# A helical minibinder against a bacterial DUF3224 protein

The target was a bacterial protein containing a DUF3224 domain.

Target sequence: MRPLALTLVWLALGCSGRDPTQPTLLIDAAVVQTPAAQNIAGHVDGQIIGPSPACGGGLTEVGTFTGLGGGTFIACITAMEQQGNGSLRFELTHTYTTSSGDTFTTTDRVVAAPTSRPAEYLINNQVDITGGTGQLAGASGFLRTHGTVNLQTGVVSVDYHGRLSTP

Starting binder sequence: MSEEEKKFQKYKEELYKMMKKAAENPDNPDEFEEEAEKFLRRVKKDTENFEEFVTLLFAFFRGKDFDRAMAKMLILVQMELIKILKE

Predicted starting complex, target first:
Amino acid sequence: MRPLALTLVWLALGCSGRDPTQPTLLIDAAVVQTPAAQNIAGHVDGQIIGPSPACGGGLTEVGTFTGLGGGTFIACITAMEQQGNGSLRFELTHTYTTSSGDTFTTTDRVVAAPTSRPAEYLINNQVDITGGTGQLAGASGFLRTHGTVNLQTGVVSVDYHGRLSTP
Amino acid sequence: MSEEEKKFQKYKEELYKMMKKAAENPDNPDEFEEEAEKFLRRVKKDTENFEEFVTLLFAFFRGKDFDRAMAKMLILVQMELIKILKE
């Protein structure tokens, strides 16, 4: 059984006018449950740890997030390059796992601006939600992120706001 | 001291000296990028588990209080590491 979007159907319950034996009850219209959409917000605390099997040997960040009931994440960093203006460009993916075990993913292209502190960079970005599992199967939407990464310590601290939709 | 510990101390000291030399002579960033790549490839050849070794090596340097010039050198080494890890 593969039709993910079909597990949530509108339930139509209509009693009005169709059942002449119900003297005073209005028959409710069928209730059809629409695809869920929600605004999400939280905080991400991460640590770049080095290569790991979780990223196929690629450079790995791990951490926790708040919002959506909280959870953990793994990110795989696939590119980091310096721009001509001193900013850094990253390419990475994230897999977020909620406390209930559902997941959602993003694919990120990030530009981080230098600060006055050694190795500290400002993150200000938008990324797309590219899928999910379980209750988040078929997830789409976006995250807007604001925060910092320190590329000496590997510490990431980012606030996010966004919108997550499921079919 | 085990052979693995001796290699760790050797490469830790070598990387520190490479970064410090480059930080003192910042006019040649392309030269340091080349040296960093060669260093990482030597470590890869000389270690049984490159991924575990570089994890420990970089964890050591993450705890240091580097000035801007040294921190920049460490960032350049990380850029070269990412390229090697993608191979």

The site on the target comprised strands bearing Ile48 to Pro51, Gly57 to Leu59, Ile77 to Gln82, Leu88 and Tyr121, along with loops at Thr115 to Ala119 and Leu151 to Thr153. The 87-residue binder met it with helices 3 and 4 and the loop between them.

All structures and changes in binding described here were predicted, not measured. Each design was made from, and compared with, the best one so far, called the working design.

## Helix 3 and the surface around target Pro51

F61L replaced a helix 3 phenylalanine that made a backbone hydrogen bond with target Gln152. Relative to the starting design, the predicted interaction was stronger, and F61L was carried forward. Leu61 kept the bond, while binder Phe58 gained contacts with target Ile48, Gly50 and Leu59 and helix 4 lost some packing. The smaller side chain may have given Phe58 room to settle against the strands.

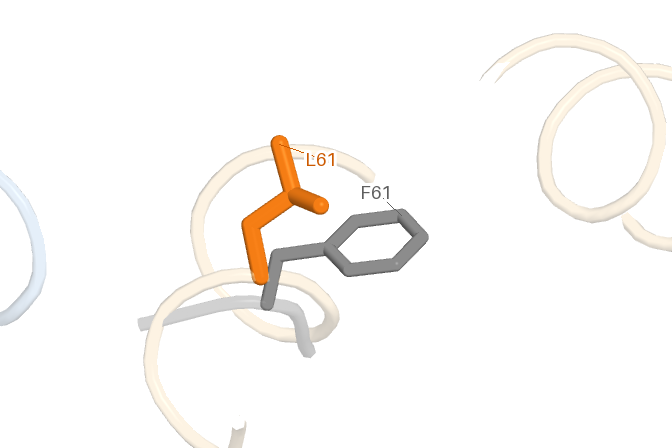
F61L, with the old side chain gray and the new one orange; target residues, blue in other close-ups, lie too far away to be drawn. The close-ups each come from a single predicted structure, whose polar contacts are dashed; the discussion ignores those that don't recur across predictions.

E51N shortened and neutralized a helix 3 glutamate that lay against target Pro51 and Gly57. The variant's modelled binding was judged worse than the working design's. Asn51 retained only Pro51, which suggested that reach mattered here.

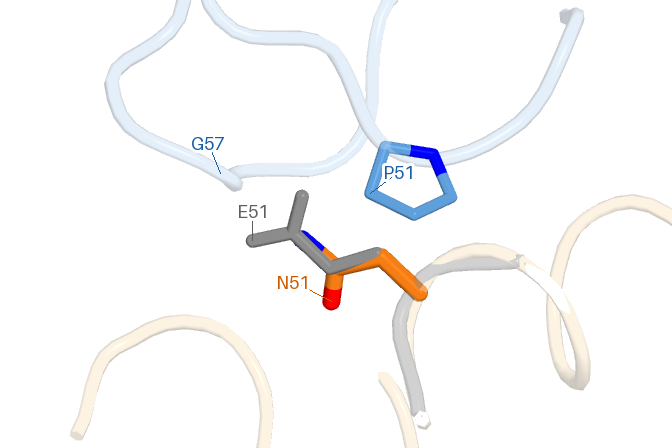
E51N with target Pro51 and Gly57.

L85F enlarged a leucine near the end of helix 4 that touched target Pro51. The change seemed to do nothing for predicted binding and was not kept. Phe85 lay against target Gly57 and Gly58 instead. Helix 3 gained packing, but binder Arg62 and Arg68 lost hydrogen bonding to the target backbone, and these effects perhaps cancelled.

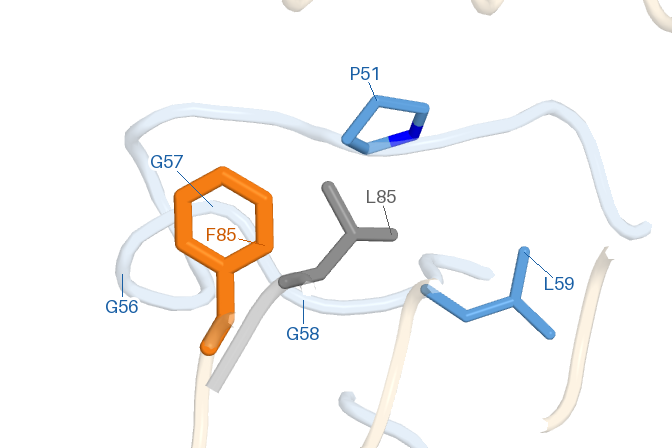
L85F with target Pro51 and Gly56 to Leu59.

## Helix 4 and the target loop around Pro118

D67Q, A71S and K86E came together. In the binder, loop residue Asp67 had grazed target Pro118, Ala71 had rested on target Pro118 and Ala119, and Lys86 had hydrogen-bonded to the backbone of target Thr78. The computed interaction became far weaker. No reliable pose emerged, so contacts could not show which substitution was responsible.

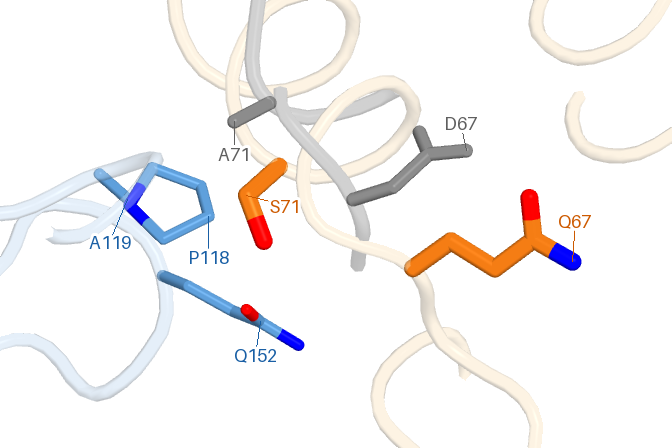
A71S and D67Q laid onto the working design's pose, with target Pro118, Ala119 and Gln152.

T55W, R68Q and I75M spanned both helices. Binder Thr55 had brushed target Ile49 to Pro51, Arg68 had bonded to the target backbone at Thr115 and Ser116, and Ile75 had nestled among target Leu88, Tyr121 and Leu151. Predicted binding was judged far worse, and the binder could not be placed with confidence. Crowding, lost hydrogen bonds or a poorer hydrophobic fit could each have contributed.

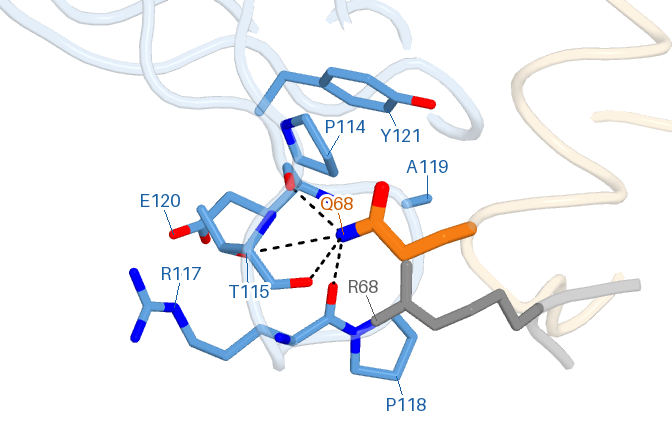
R68Q with target Pro114, Thr115 and Arg117 to Tyr121.

## The target strand around Gln82

L76Q put a polar residue where helix 4 only skimmed target Gln82. The substitution appeared to leave modelled binding unchanged and was set aside. Gln76 made no steady target contact, as might be expected at the edge of an interface.

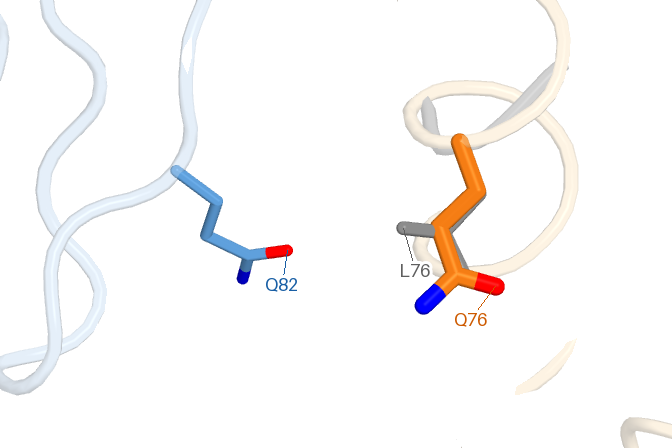
L76Q with target Gln82.

M79R introduced a charge where binder Met79 lay across target Met80 and Glu81. Compared with the working design, the predicted interaction was much weaker. Arg79 touched the same residues, so the contacts did not explain the drop. One possibility was the cost of partly burying a charge without forming a salt bridge.

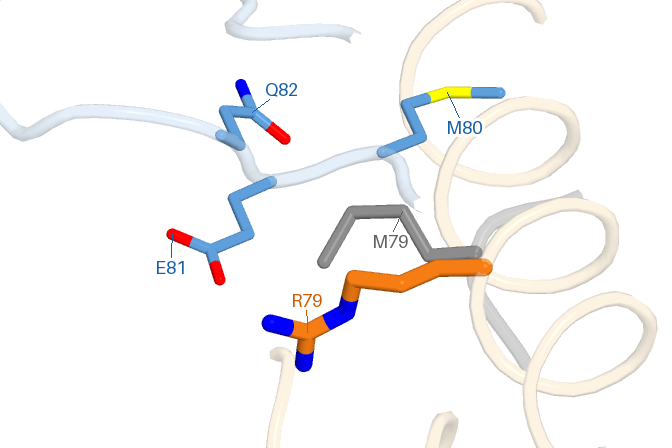
M79R with target Met80, Glu81 and Gln82.

## Around target Leu151 and Gln152

K64Y placed an aromatic ring in the binder's connecting loop, where Lys64 made a backbone hydrogen bond with target Gln152. This variant's computed binding was judged far worse. It had no dependable pose, leaving the cause uncertain, although the loop may have accommodated the ring poorly.

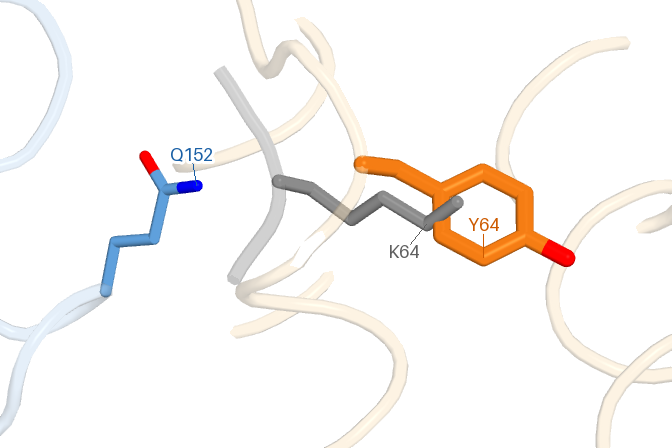
K64Y laid onto the working design's pose, with target Gln152.

Q78R replaced a helix 4 glutamine that hydrogen-bonded to the backbone of target Leu151. The change seemed to hurt predicted binding badly. Arg78 kept that bond and reached target Met80, but the pose shifted and binder Phe58 lost its packing against the strands. A long, charged side chain probably fitted poorly between these hydrophobic target residues.

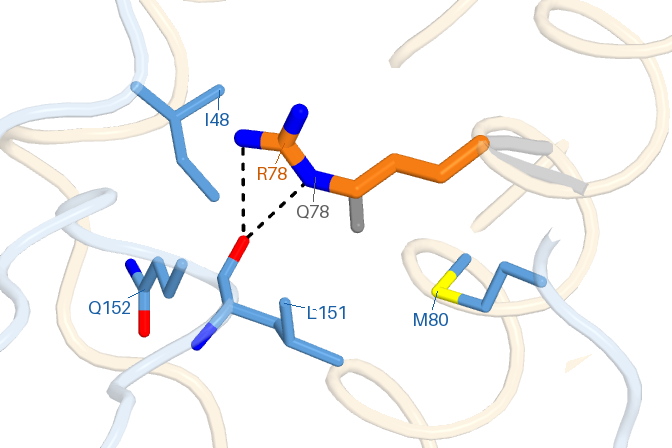
Q78R with target Ile48, Met80, Leu151 and Gln152.

T47I, K72Q and Q78L were combined next. Binder Thr47, in a loop, and Lys72, on helix 4, had no steady target contact, while Gln78 had its bond to target Leu151. The modelled interaction was stronger, and all three joined F61L in the working design. Leu78 lay against target Met80 and Leu151, Gln72 hydrogen-bonded to target Gln82, and Ile47 still made no steady contact. Both new interactions were chemically well matched, but no single substitution could be credited.

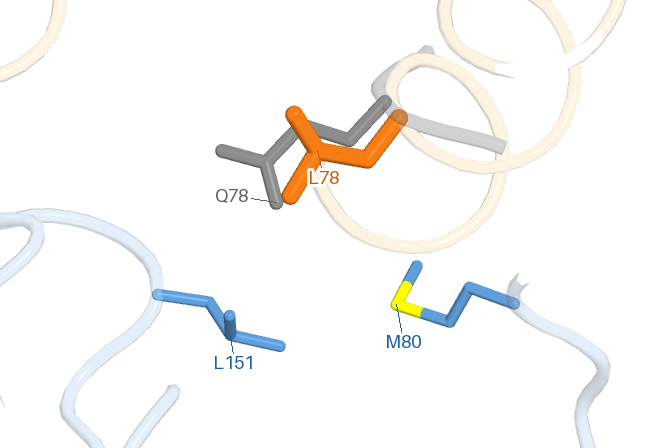
Q78L with target Met80 and Leu151.

E51K, K64S and L85W altered the binder's loop and both helices. Glu51 had touched target Pro51 and Gly57, Lys64 had made its backbone bond with target Gln152, and Leu85 had also met Pro51. Against the new working design, predicted binding was judged far worse. No trustworthy pose was found; charge reversal and added bulk near target Pro51 were both possible causes.

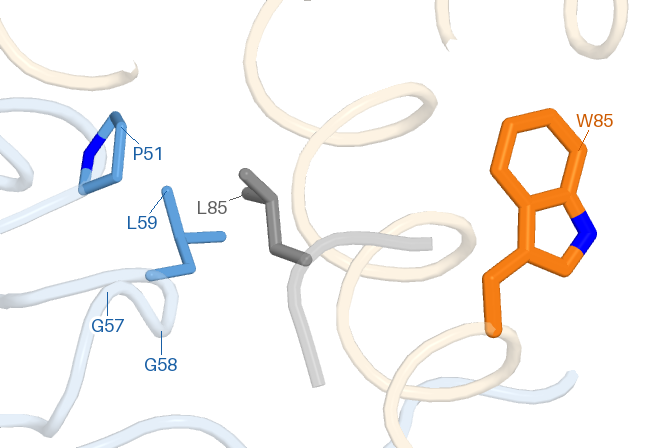
L85W laid onto the working design's pose, with target Pro51 and Gly57 to Leu59.

K64G removed the side chain from the binder loop residue bonded to target Gln152. This seemed to make no difference to computed binding, and Lys64 was retained. Gly64 preserved the backbone hydrogen bond, implying that the main chain did the work here.

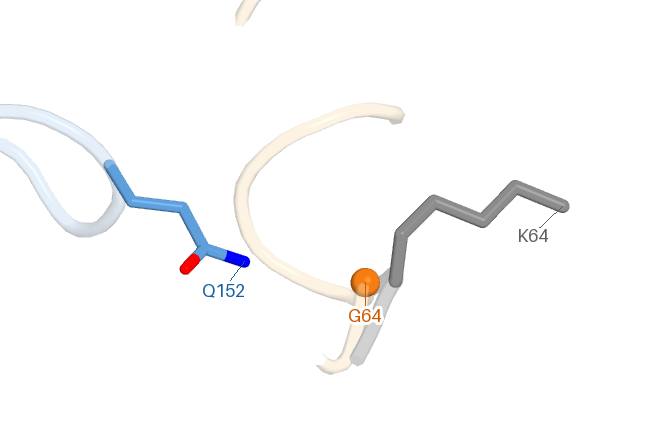
K64G with target Gln152.

E51R, D67M and I75L changed the binder's glutamate beside target Pro51 and Gly57, its aspartate near target Pro118, and its isoleucine against target Leu88, Tyr121 and Leu151. Together they made the predicted interaction far weaker, with no confidently placed complex. Reversed charge at binder position 51 or altered branching at 75 might have mattered, but the three effects could not be separated.

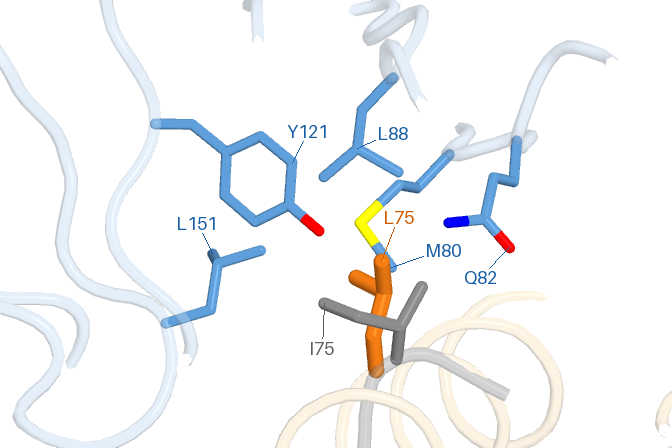
I75L laid onto the working design's pose, with target Met80, Gln82, Leu88, Tyr121 and Leu151.

## The target's Thr115 loop and Thr78 strand

T55Y, F66H and R68E were made together. Binder Thr55 had lightly touched target Ile49 to Pro51, loop residue Phe66 had leaned on target Gln152, and Arg68 had bonded to the target backbone at Thr115 and Ser116. Modelled binding was judged worse. Tyr55 met target Ile49 and His66 stayed on Gln152, but Glu68 merely grazed target Pro118, and binder Arg62 lost its bond to target Thr153. Glutamate cannot donate hydrogen bonds to backbone carbonyls as arginine can, which may explain part of the decline.

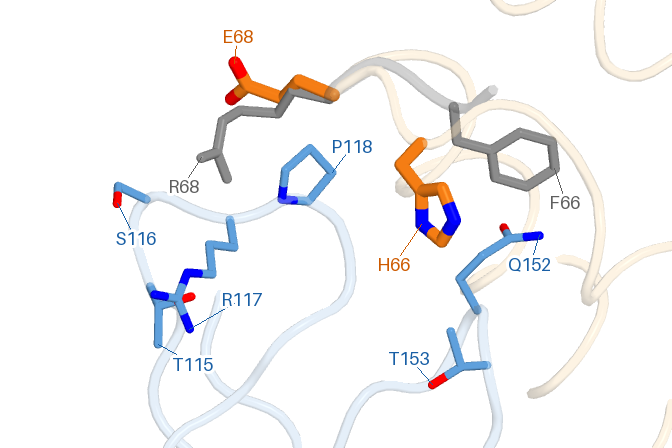
F66H and R68E with target Thr115 to Pro118, Gln152 and Thr153.

E51D, F66T and I82M replaced binder residues that had packed, respectively, against target Pro51 and Gly57, against Gln152, and against Leu59, Thr78 and Ala79. The combination seemed to hurt predicted binding. Thr66 added a hydrogen bond to Gln152 and Met82 also reached target Ile77 and Met80, yet Asp51 lost Gly57 and binder Ile75 lost target Leu151. The new contacts apparently did not repay the disturbed ones.

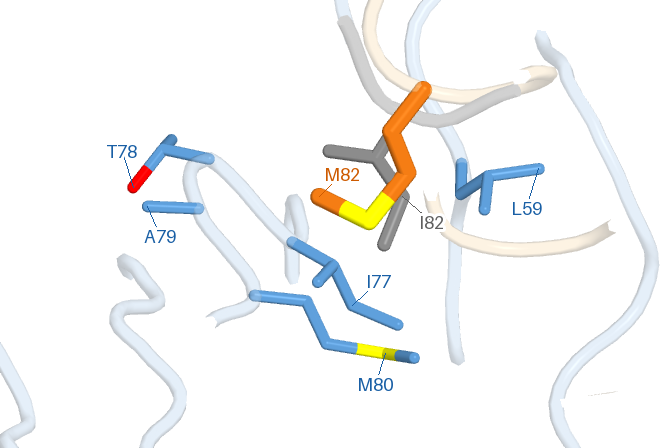
I82M with target Leu59 and Ile77 to Met80.

R68D, L74V and K86N shortened three side chains on helix 4. Arg68 had bonded to the target's Thr115 loop, Leu74 had rested on target Gln152, and Lys86 now lay against target Thr78. Relative to the working design, the computed interaction was weaker. Asn86 kept its contact, but Asp68 lost the hydrogen bonds and Val74 only brushed target Leu151 and Gln152. Either loss could have been responsible.

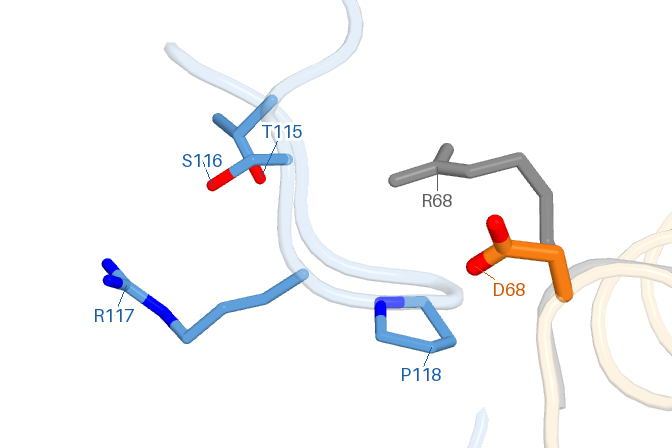
R68D with target Thr115 to Pro118.

K86M removed the charge from the binder side chain lying on target Thr78. Its predicted binding was judged equivalent, and the working design stood. Met86 held the same contact, suggesting that the charge contributed little.

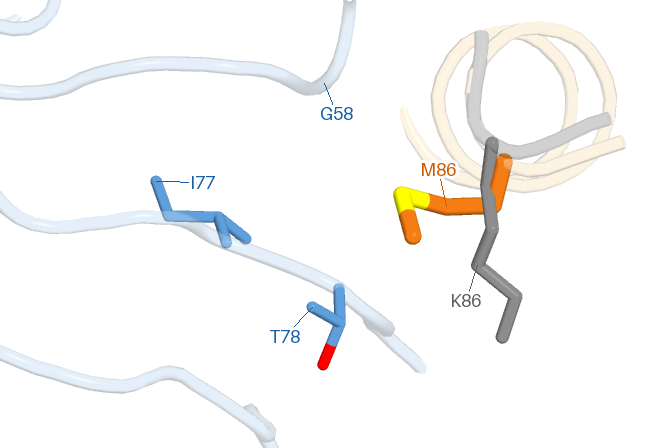
K86M with target Gly58, Ile77 and Thr78.

## The interface as a whole

The best design carried T47I, F61L, K72Q and Q78L. Its predicted binding was far better than the starting design's, and its interface was modelled with confidence.

Final binder sequence: MSEEEKKFQKYKEELYKMMKKAAENPDNPDEFEEEAEKFLRRVKKDIENFEEFVTLLFAFLRGKDFDRAMAQMLILVLMELIKILKE

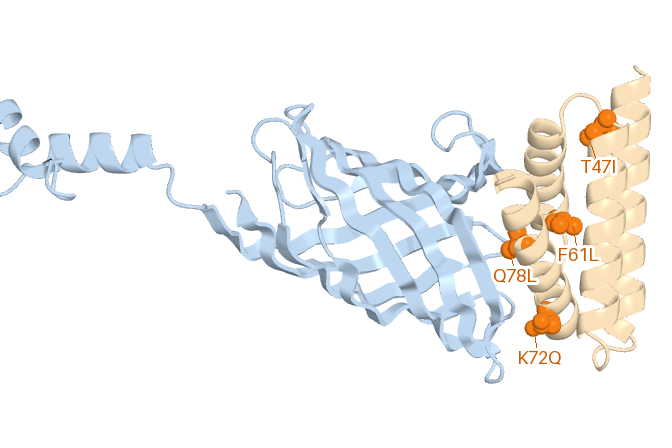
The final complex, with the target pale blue, the binder pale orange and the substituted side chains as orange spheres.

The predictions favored a hydrophobic face on helix 4: binder Ile75 against target Leu88, Tyr121 and Leu151, Leu78 and Met79 around target Met80, and Ile82 against target Leu59, Thr78 and Ala79. On helix 3 they favored leucine at 61, with Phe58 lying on the strands, and a glutamate at 51 long enough to reach target Gly57.

Polar contacts surrounded this core. Binder Arg62 and Arg68 bonded to the target backbone, the main chain at 61 and 64 engaged target Gln152, Gln72 paired with target Gln82, and Lys83 formed a salt bridge with target Glu81. Binder positions 76, 85 and 86 each tolerated a single substitution without predicted gain, and position 64 tolerated glycine.

The predictions argued against arginine at binder position 78 or 79, tyrosine at 64 and asparagine at 51. They also favored keeping Arg68 and Ile75 and avoiding positive charge at 51, though that evidence came only from combined substitutions.